# Mutating a minibinder against a peptidyl-prolyl isomerase

The target was a peptidyl-prolyl cis-trans isomerase.

Target sequence: MAMTTTASGLQYEDTTPGNGEEAKAGQNVSVHYTGWLYNDGVQGAKFDSSRDRNSPFDFSLGAGMVIKGWDEGVQGMKIGGHRTLVIPANLGYGARGAGGVIPPNATLKFDVELIKIGR

Starting minibinder: LKELFEVLRSAEKPDSIAVRLIFRLFLRRMVREKGDKSYEGVKEYGKEILRFVLENWDEFEEITKDFRITKELVDKILSEEVELVYREFNQ

Computed backbone of the complex, before any changes:
Amino acid sequence: MAMTTTASGLQYEDTTPGNGEEAKAGQNVSVHYTGWLYNDGVQGAKFDSSRDRNSPFDFSLGAGMVIKGWDEGVQGMKIGGHRTLVIPANLGYGARGAGGVIPPNATLKFDVELIKIGR
Amino acid sequence: LKELFEVLRSAEKPDSIAVRLIFRLFLRRMVREKGDKSYEGVKEYGKEILRFVLENWDEFEEITKDFRITKELVDKILSEEVELVYREFNQ
């Protein structure tokens, strides 16, 4: 499967198709994720994973509670699905990054698994 | 801990994941500087961060307002990060 690039510049690819309900803006979702720095097609350092703390991450999809790349990129996933997101800095943590942990102008790669939708 | 809000302000998009990463950075720093890597020690460092954020909540909320981070979420994040940092220093 080849990555899809959206009009925003977000790239994504479903690495495992889900087979349940599809996530849509306005729903609460629960995911597992792993995030890496990503430079010119090369996966760099892992900076975070919900799997390391054995605790899915919950958020309201499309609500602006997460970076724009996530609000766009998680939409359309089905329960049980795995999606890779490659998020340019303007859809991520921007020109200033995040506290030195995410560098300025960082492209990010996430592996996201949709665990649950809603209640 | 007065540096915490300077670091938070330096983040362009301080969503809950960014806040989590910054808390982890400060917990790691506290373990290294104060030297107590026991579970109770790391937990106390987490409580110090939580107390500081709650005592200065208006400033924290101003920094993170676009991302709607609640006091309850801060508590949850710090509890999770305490566990992670403890394991990190004791693996």

All the structures and binding effects here were predicted by computation, not measured.

## Around the binder's helix 2

We began with K13->G + R20->K. The binder's K13, in the loop before helix 2, rested on the target's Y93, while R20, on the helix, lay against the target's like-charged R53. Following these mutations, the complex was predicted to be less stable. G13 lost its contact, and the binder's E12 lost hydrogen bonds to the target's A95 and R96. K20 reached the target's F57 but remained near R53. Glycine may have loosened the loop, though the mutations weren't tested separately.

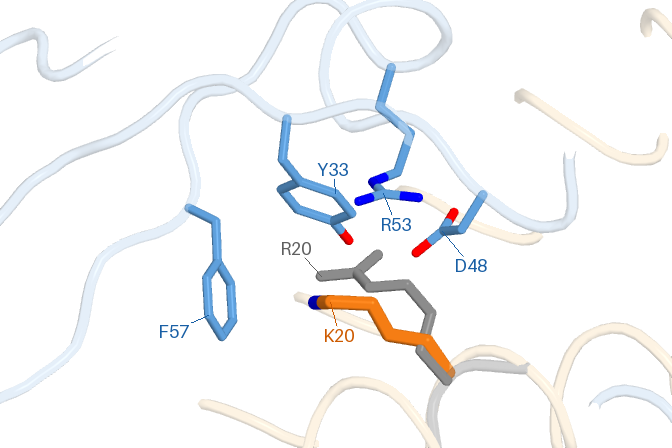
R20->K is shown with the target's Y33, D48, R53 and F57, with the old side chain gray, the new one orange and target residues blue. Only one of the repeated predictions is pictured each time, with dashes for its possible hydrogen bonds; only those that persist from model to model count as bonds in the text.

Next came S16->P + D66->E. S16, at the start of helix 2, grazed the target's F57 and M65, and D66, on helix 4, brushed its G64. The predicted effect on binding was positive, making this the current lead. P16 settled against F57, which the binder's I17 stopped touching, and the binder's F67 gained contact with the target's V66. E66 still only brushed G64. Proline suits helix starts and aromatic neighbors, so it may have helped, but the credit belongs to the pair.

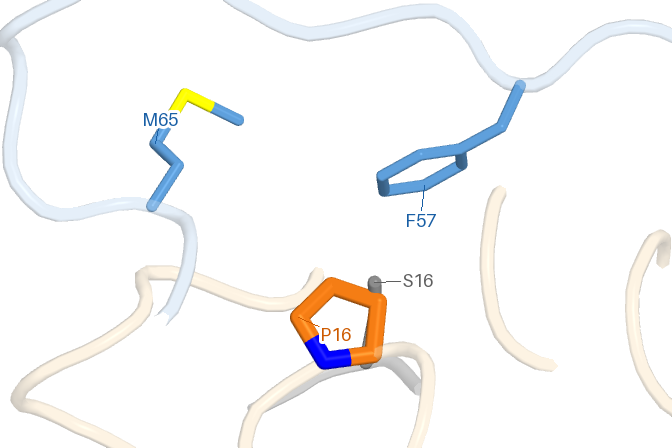
S16->P is shown with the target's F57 and M65.

F23->L + F52->A replaced aromatics on helices 2 and 3, neither in lasting contact with the target. I'd call this a predicted winner for binding, and it became the current lead. Neither new residue engaged the target. The binder's D15 hydrogen-bonded to the target's I67 backbone, and its R68 leaned on the target's M65, but the starting design had those contacts too, so they explain little.

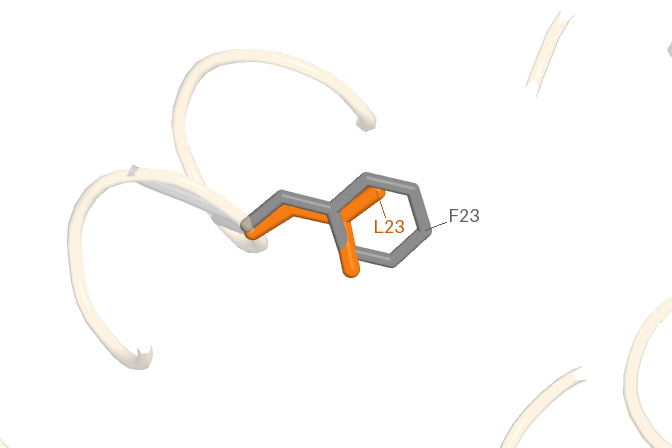
F23->L is shown, with no target residue near enough to draw.

I22->Q changed a helix 2 residue that sat against the target's G99. Its predicted affinity came out behind the current lead's. Q22 hydrogen-bonded to the G99 backbone, but the binder's A11 left the target's A98, and D15 lost hold of the target's V66 and I67. Perhaps nonpolar packing seated this region better than a polar bond could.

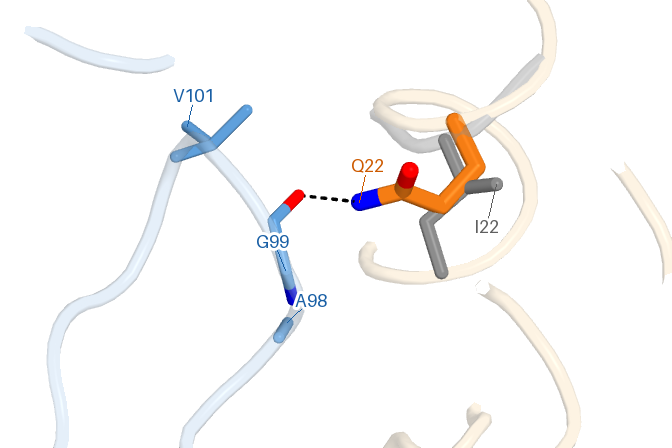
I22->Q is shown with the target's A98, G99 and V101.

## Helices 3 and 5

K37->S + D75->E altered a loop and helix 5, at positions with no stable hold on the target. The modelled complex was about equally stable, so the current lead stayed. The replacements formed no lasting contacts either, which probably explains the tie.

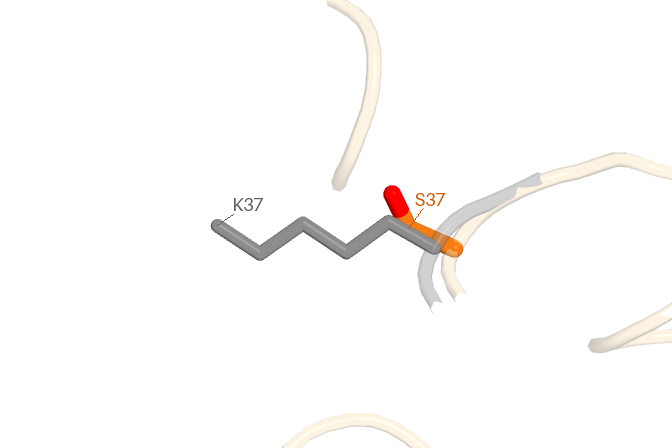
K37->S is shown, with no target residue close enough to appear.

R51->N removed a positive charge from helix 3, where R51 had no regular partner on the target. The computed effect on binding was neutral. N51 found no partner either, suggesting this charge mattered little.

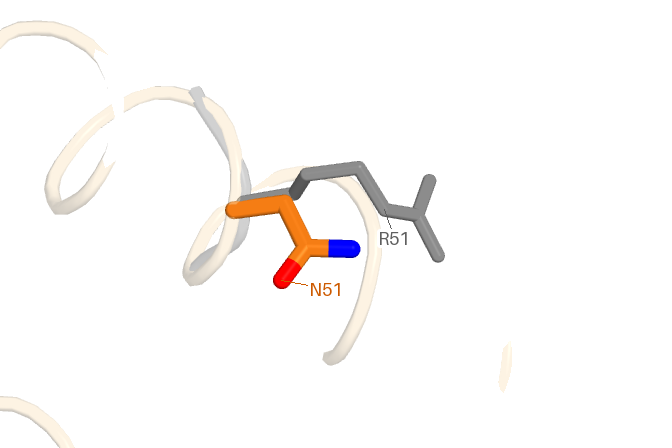
R51->N is shown, with no target residue within drawing range.

Then came E80->F + E81->K, on helix 5. E80 lay against the target's R53, forming a salt bridge with it and a hydrogen bond with the target's S55, while E81 just skimmed R53. I'd call this a loser for predicted binding, by a wide margin. The binder could no longer be placed confidently, so I can't describe new contacts. Removing both negative charges and adding a positive one beside an arginine plausibly turned attraction into repulsion.

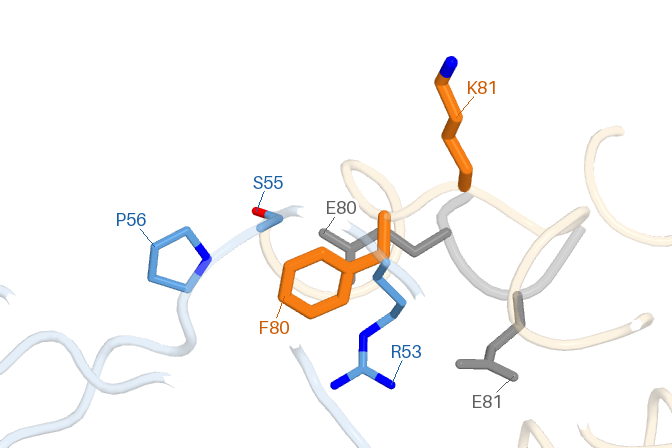
E80->F + E81->K is shown with the target's R53, S55 and P56.

Y39->E + L73->M changed helices 3 and 5, where neither original residue consistently met the target. Predicted affinity came out about even with the current lead's. Both replacements also stayed out of the interface, presumably leaving it undisturbed.

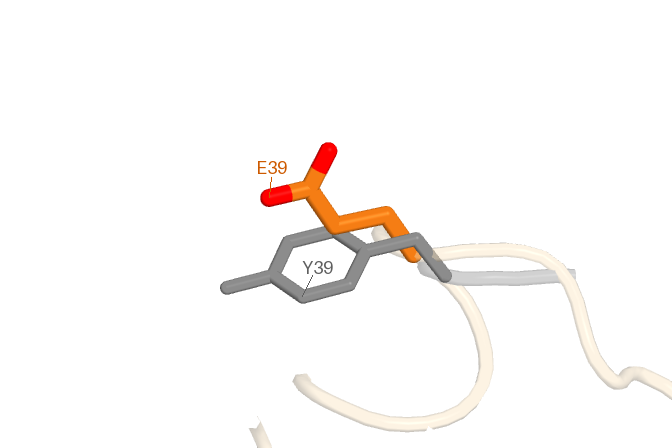
Y39->E is shown, with no target residue near enough to include.

D75->E was then tried alone, lengthening an acidic side chain that had no firm target contact. The complex was predicted to be about as stable as before. E75 kept the charge and picked up no partner, so it likely changed little.

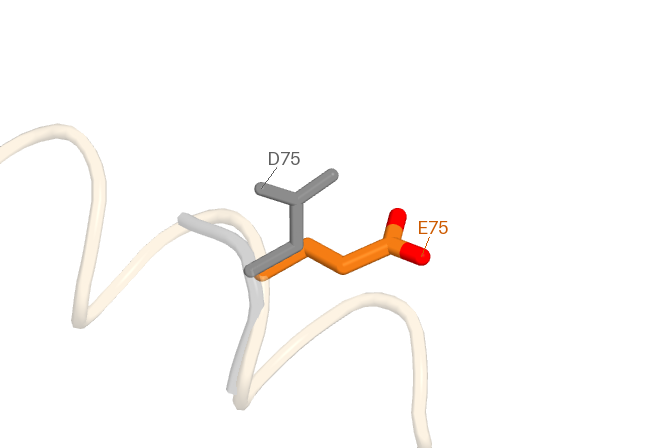
D75->E is shown, with no target residue close enough to draw.

## Helix 2, the preceding loop and outlying positions

R24->Y replaced a helix 2 arginine that formed a salt bridge with the target's D48 and a hydrogen bond with its F47 backbone, despite lying near its positive R53. The predicted effect on binding was negative. Y24 held on to nothing on the target. The binder's L25 reached the target's V101 and its E81 paired with R53, but these apparently couldn't replace the arginine's polar bonds.

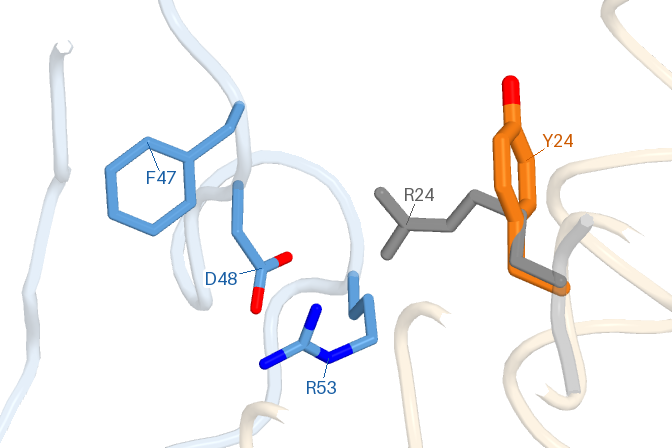
R24->Y is shown with the target's F47, D48 and R53.

E12->N + D15->V changed the loop before helix 2. E12 lay along the target's G94 and R96, hydrogen-bonding to the backbone of A95, R96 and G97. D15 touched the target's V66 and Y93, hydrogen-bonding to Y93 and the I67 backbone. I'd call this a heavy loser for predicted binding. N12 kept the backbone link to G97 and bonded to the Y93 backbone, but lost the bonds to A95 and R96. V15 nestled against the target's M65, V66 and Y93 without hydrogen bonding. Carboxylates are good partners for backbone NH groups, so losing both probably unseated the loop, though I can't divide the blame.

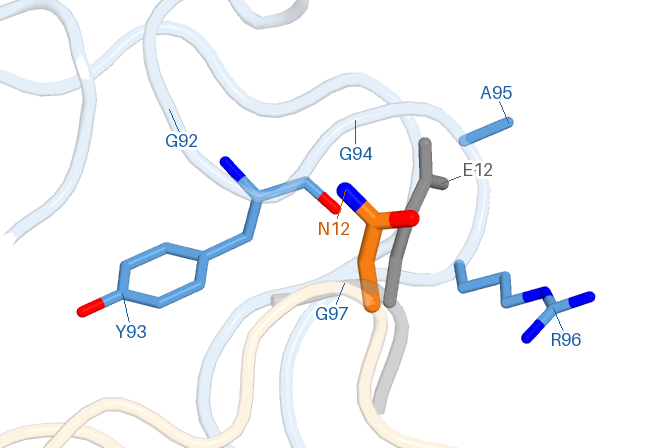
E12->N is shown with the target's G92, Y93, G94, A95, R96 and G97.

D75->E + E88->L altered helix 5 residues that had no persistent target contacts. Computed affinity came out roughly level with the current lead's. Neither replacement engaged the target, so the leucine seemingly had nothing there to bury itself against.

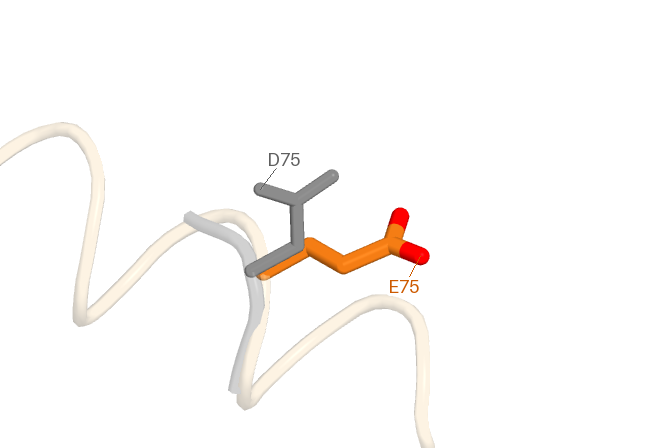
D75->E is shown, with no target residue in drawing range.

Y39->E on its own swapped a helix 3 aromatic outside the interface for an acid. The modelled complex was about equally stable. E39 stayed uninvolved, and although a salt bridge appeared between the binder's E81 and the target's R53, it brought no evident benefit.

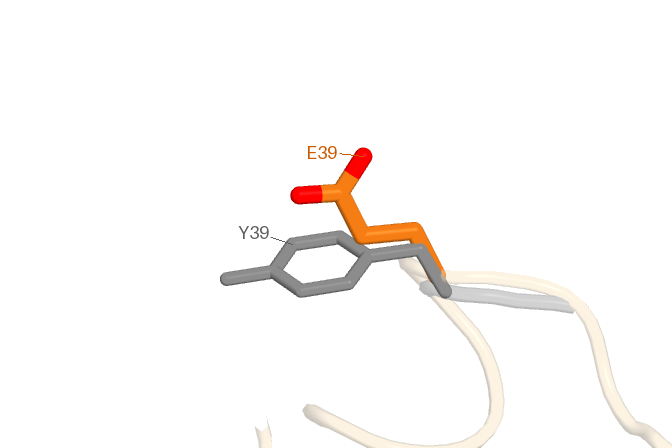
Y39->E is shown, with no target residue close enough to be included.

K13->L returned to the loop lysine resting on the target's Y93. The computed effect on binding was negative. L13 still touched Y93, but the binder's S10 lost its backbone hydrogen bond to the target's R96. Since the variant carrying glycine here also fell behind and lost bonds to that target loop, lysine may have helped position the binder's loop.

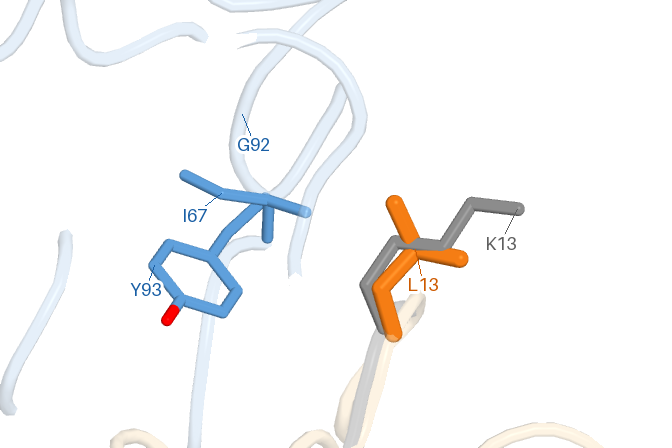
K13->L is shown with the target's I67, G92 and Y93.

E3->G removed a side chain near the binder's N-terminus that had no enduring target contact. I'd call it a predicted winner for binding, and it became the current lead. G3 didn't engage the target either, and the contacts don't explain the gain.

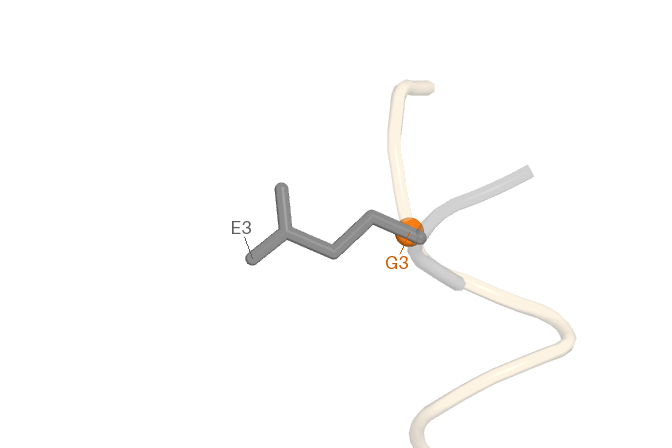
E3->G is shown, with no target residue near enough to appear.

R20->H + I22->N changed the helix 2 residues lying against the target's R53 and G99, respectively. Predicted affinity came out behind the current lead's. H20 still touched R53, without the charge repulsion, but N22 lost contact with the target. The binder's R24 and K76 also lost hydrogen bonds to the target's F47 and S55. As with glutamine, a polar residue at 22 may have cost useful packing, although H20 could have contributed.

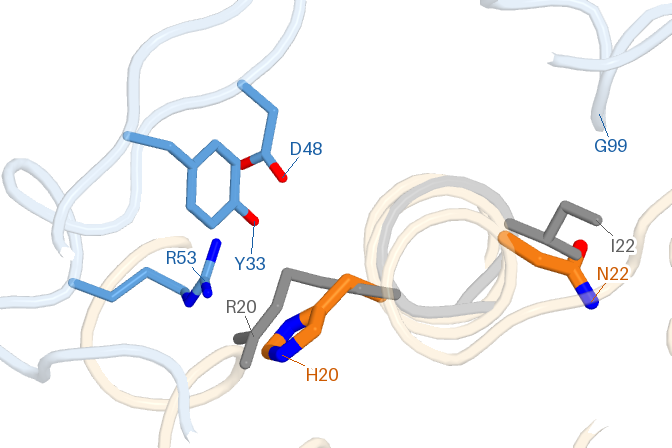
R20->H + I22->N is shown with the target's Y33, D48, R53 and G99.

## The assembled interface

The best design carried E3->G + S16->P + F23->L + F52->A + D66->E. It was predicted to bind far better than the starting design, with a confidently modelled interface.

Final minibinder: LKGLFEVLRSAEKPDPIAVRLILRLFLRRMVREKGDKSYEGVKEYGKEILRAVLENWDEFEEITKEFRITKELVDKILSEEVELVYREFNQ

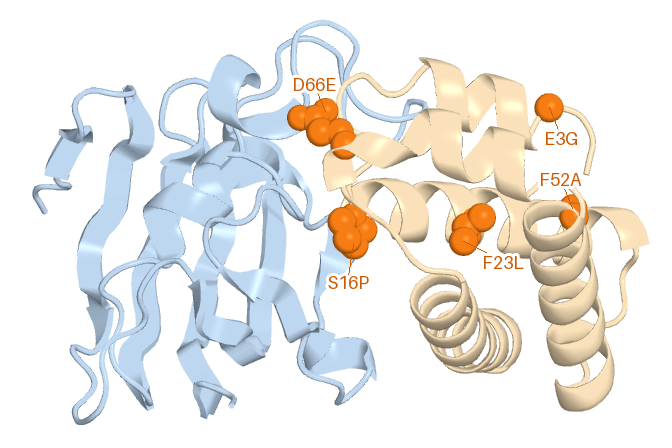
The whole final complex is shown, with the target pale blue, the binder pale orange and side chains that differ from the start as orange spheres.

So what did this target want? The predictions favored a binder loop with acidic side chains at 12 and 15, hydrogen-bonding to the target's A95 and R96 and to its I67 and Y93, with lysine at 13 resting on Y93.

On helix 2, they favored nonpolar packing: P16, introduced alongside E66, on the target's F57, and I22 on its G99. The binder's I17 met the target's Y33 and W70, its L21 met F47, D48, V101 and I102, and its F67 on helix 4 met M65 and V66, though those three positions were never varied. The favored charges were complementary, with the binder's R24 facing the target's D48 and the acidic E80 and E81 near the target's R53.

The predictions argued against trading those charged anchors for hydrophobic or oppositely charged residues, putting glycine or leucine at 13, or putting a polar amide at 22. Both variants that replaced R20 fell behind, but each carried another mutation, so that position remained unsettled. Outside the interface, most mutations were neutral, while G3 and the pairing of L23 with A52 were favored for reasons the contacts left open.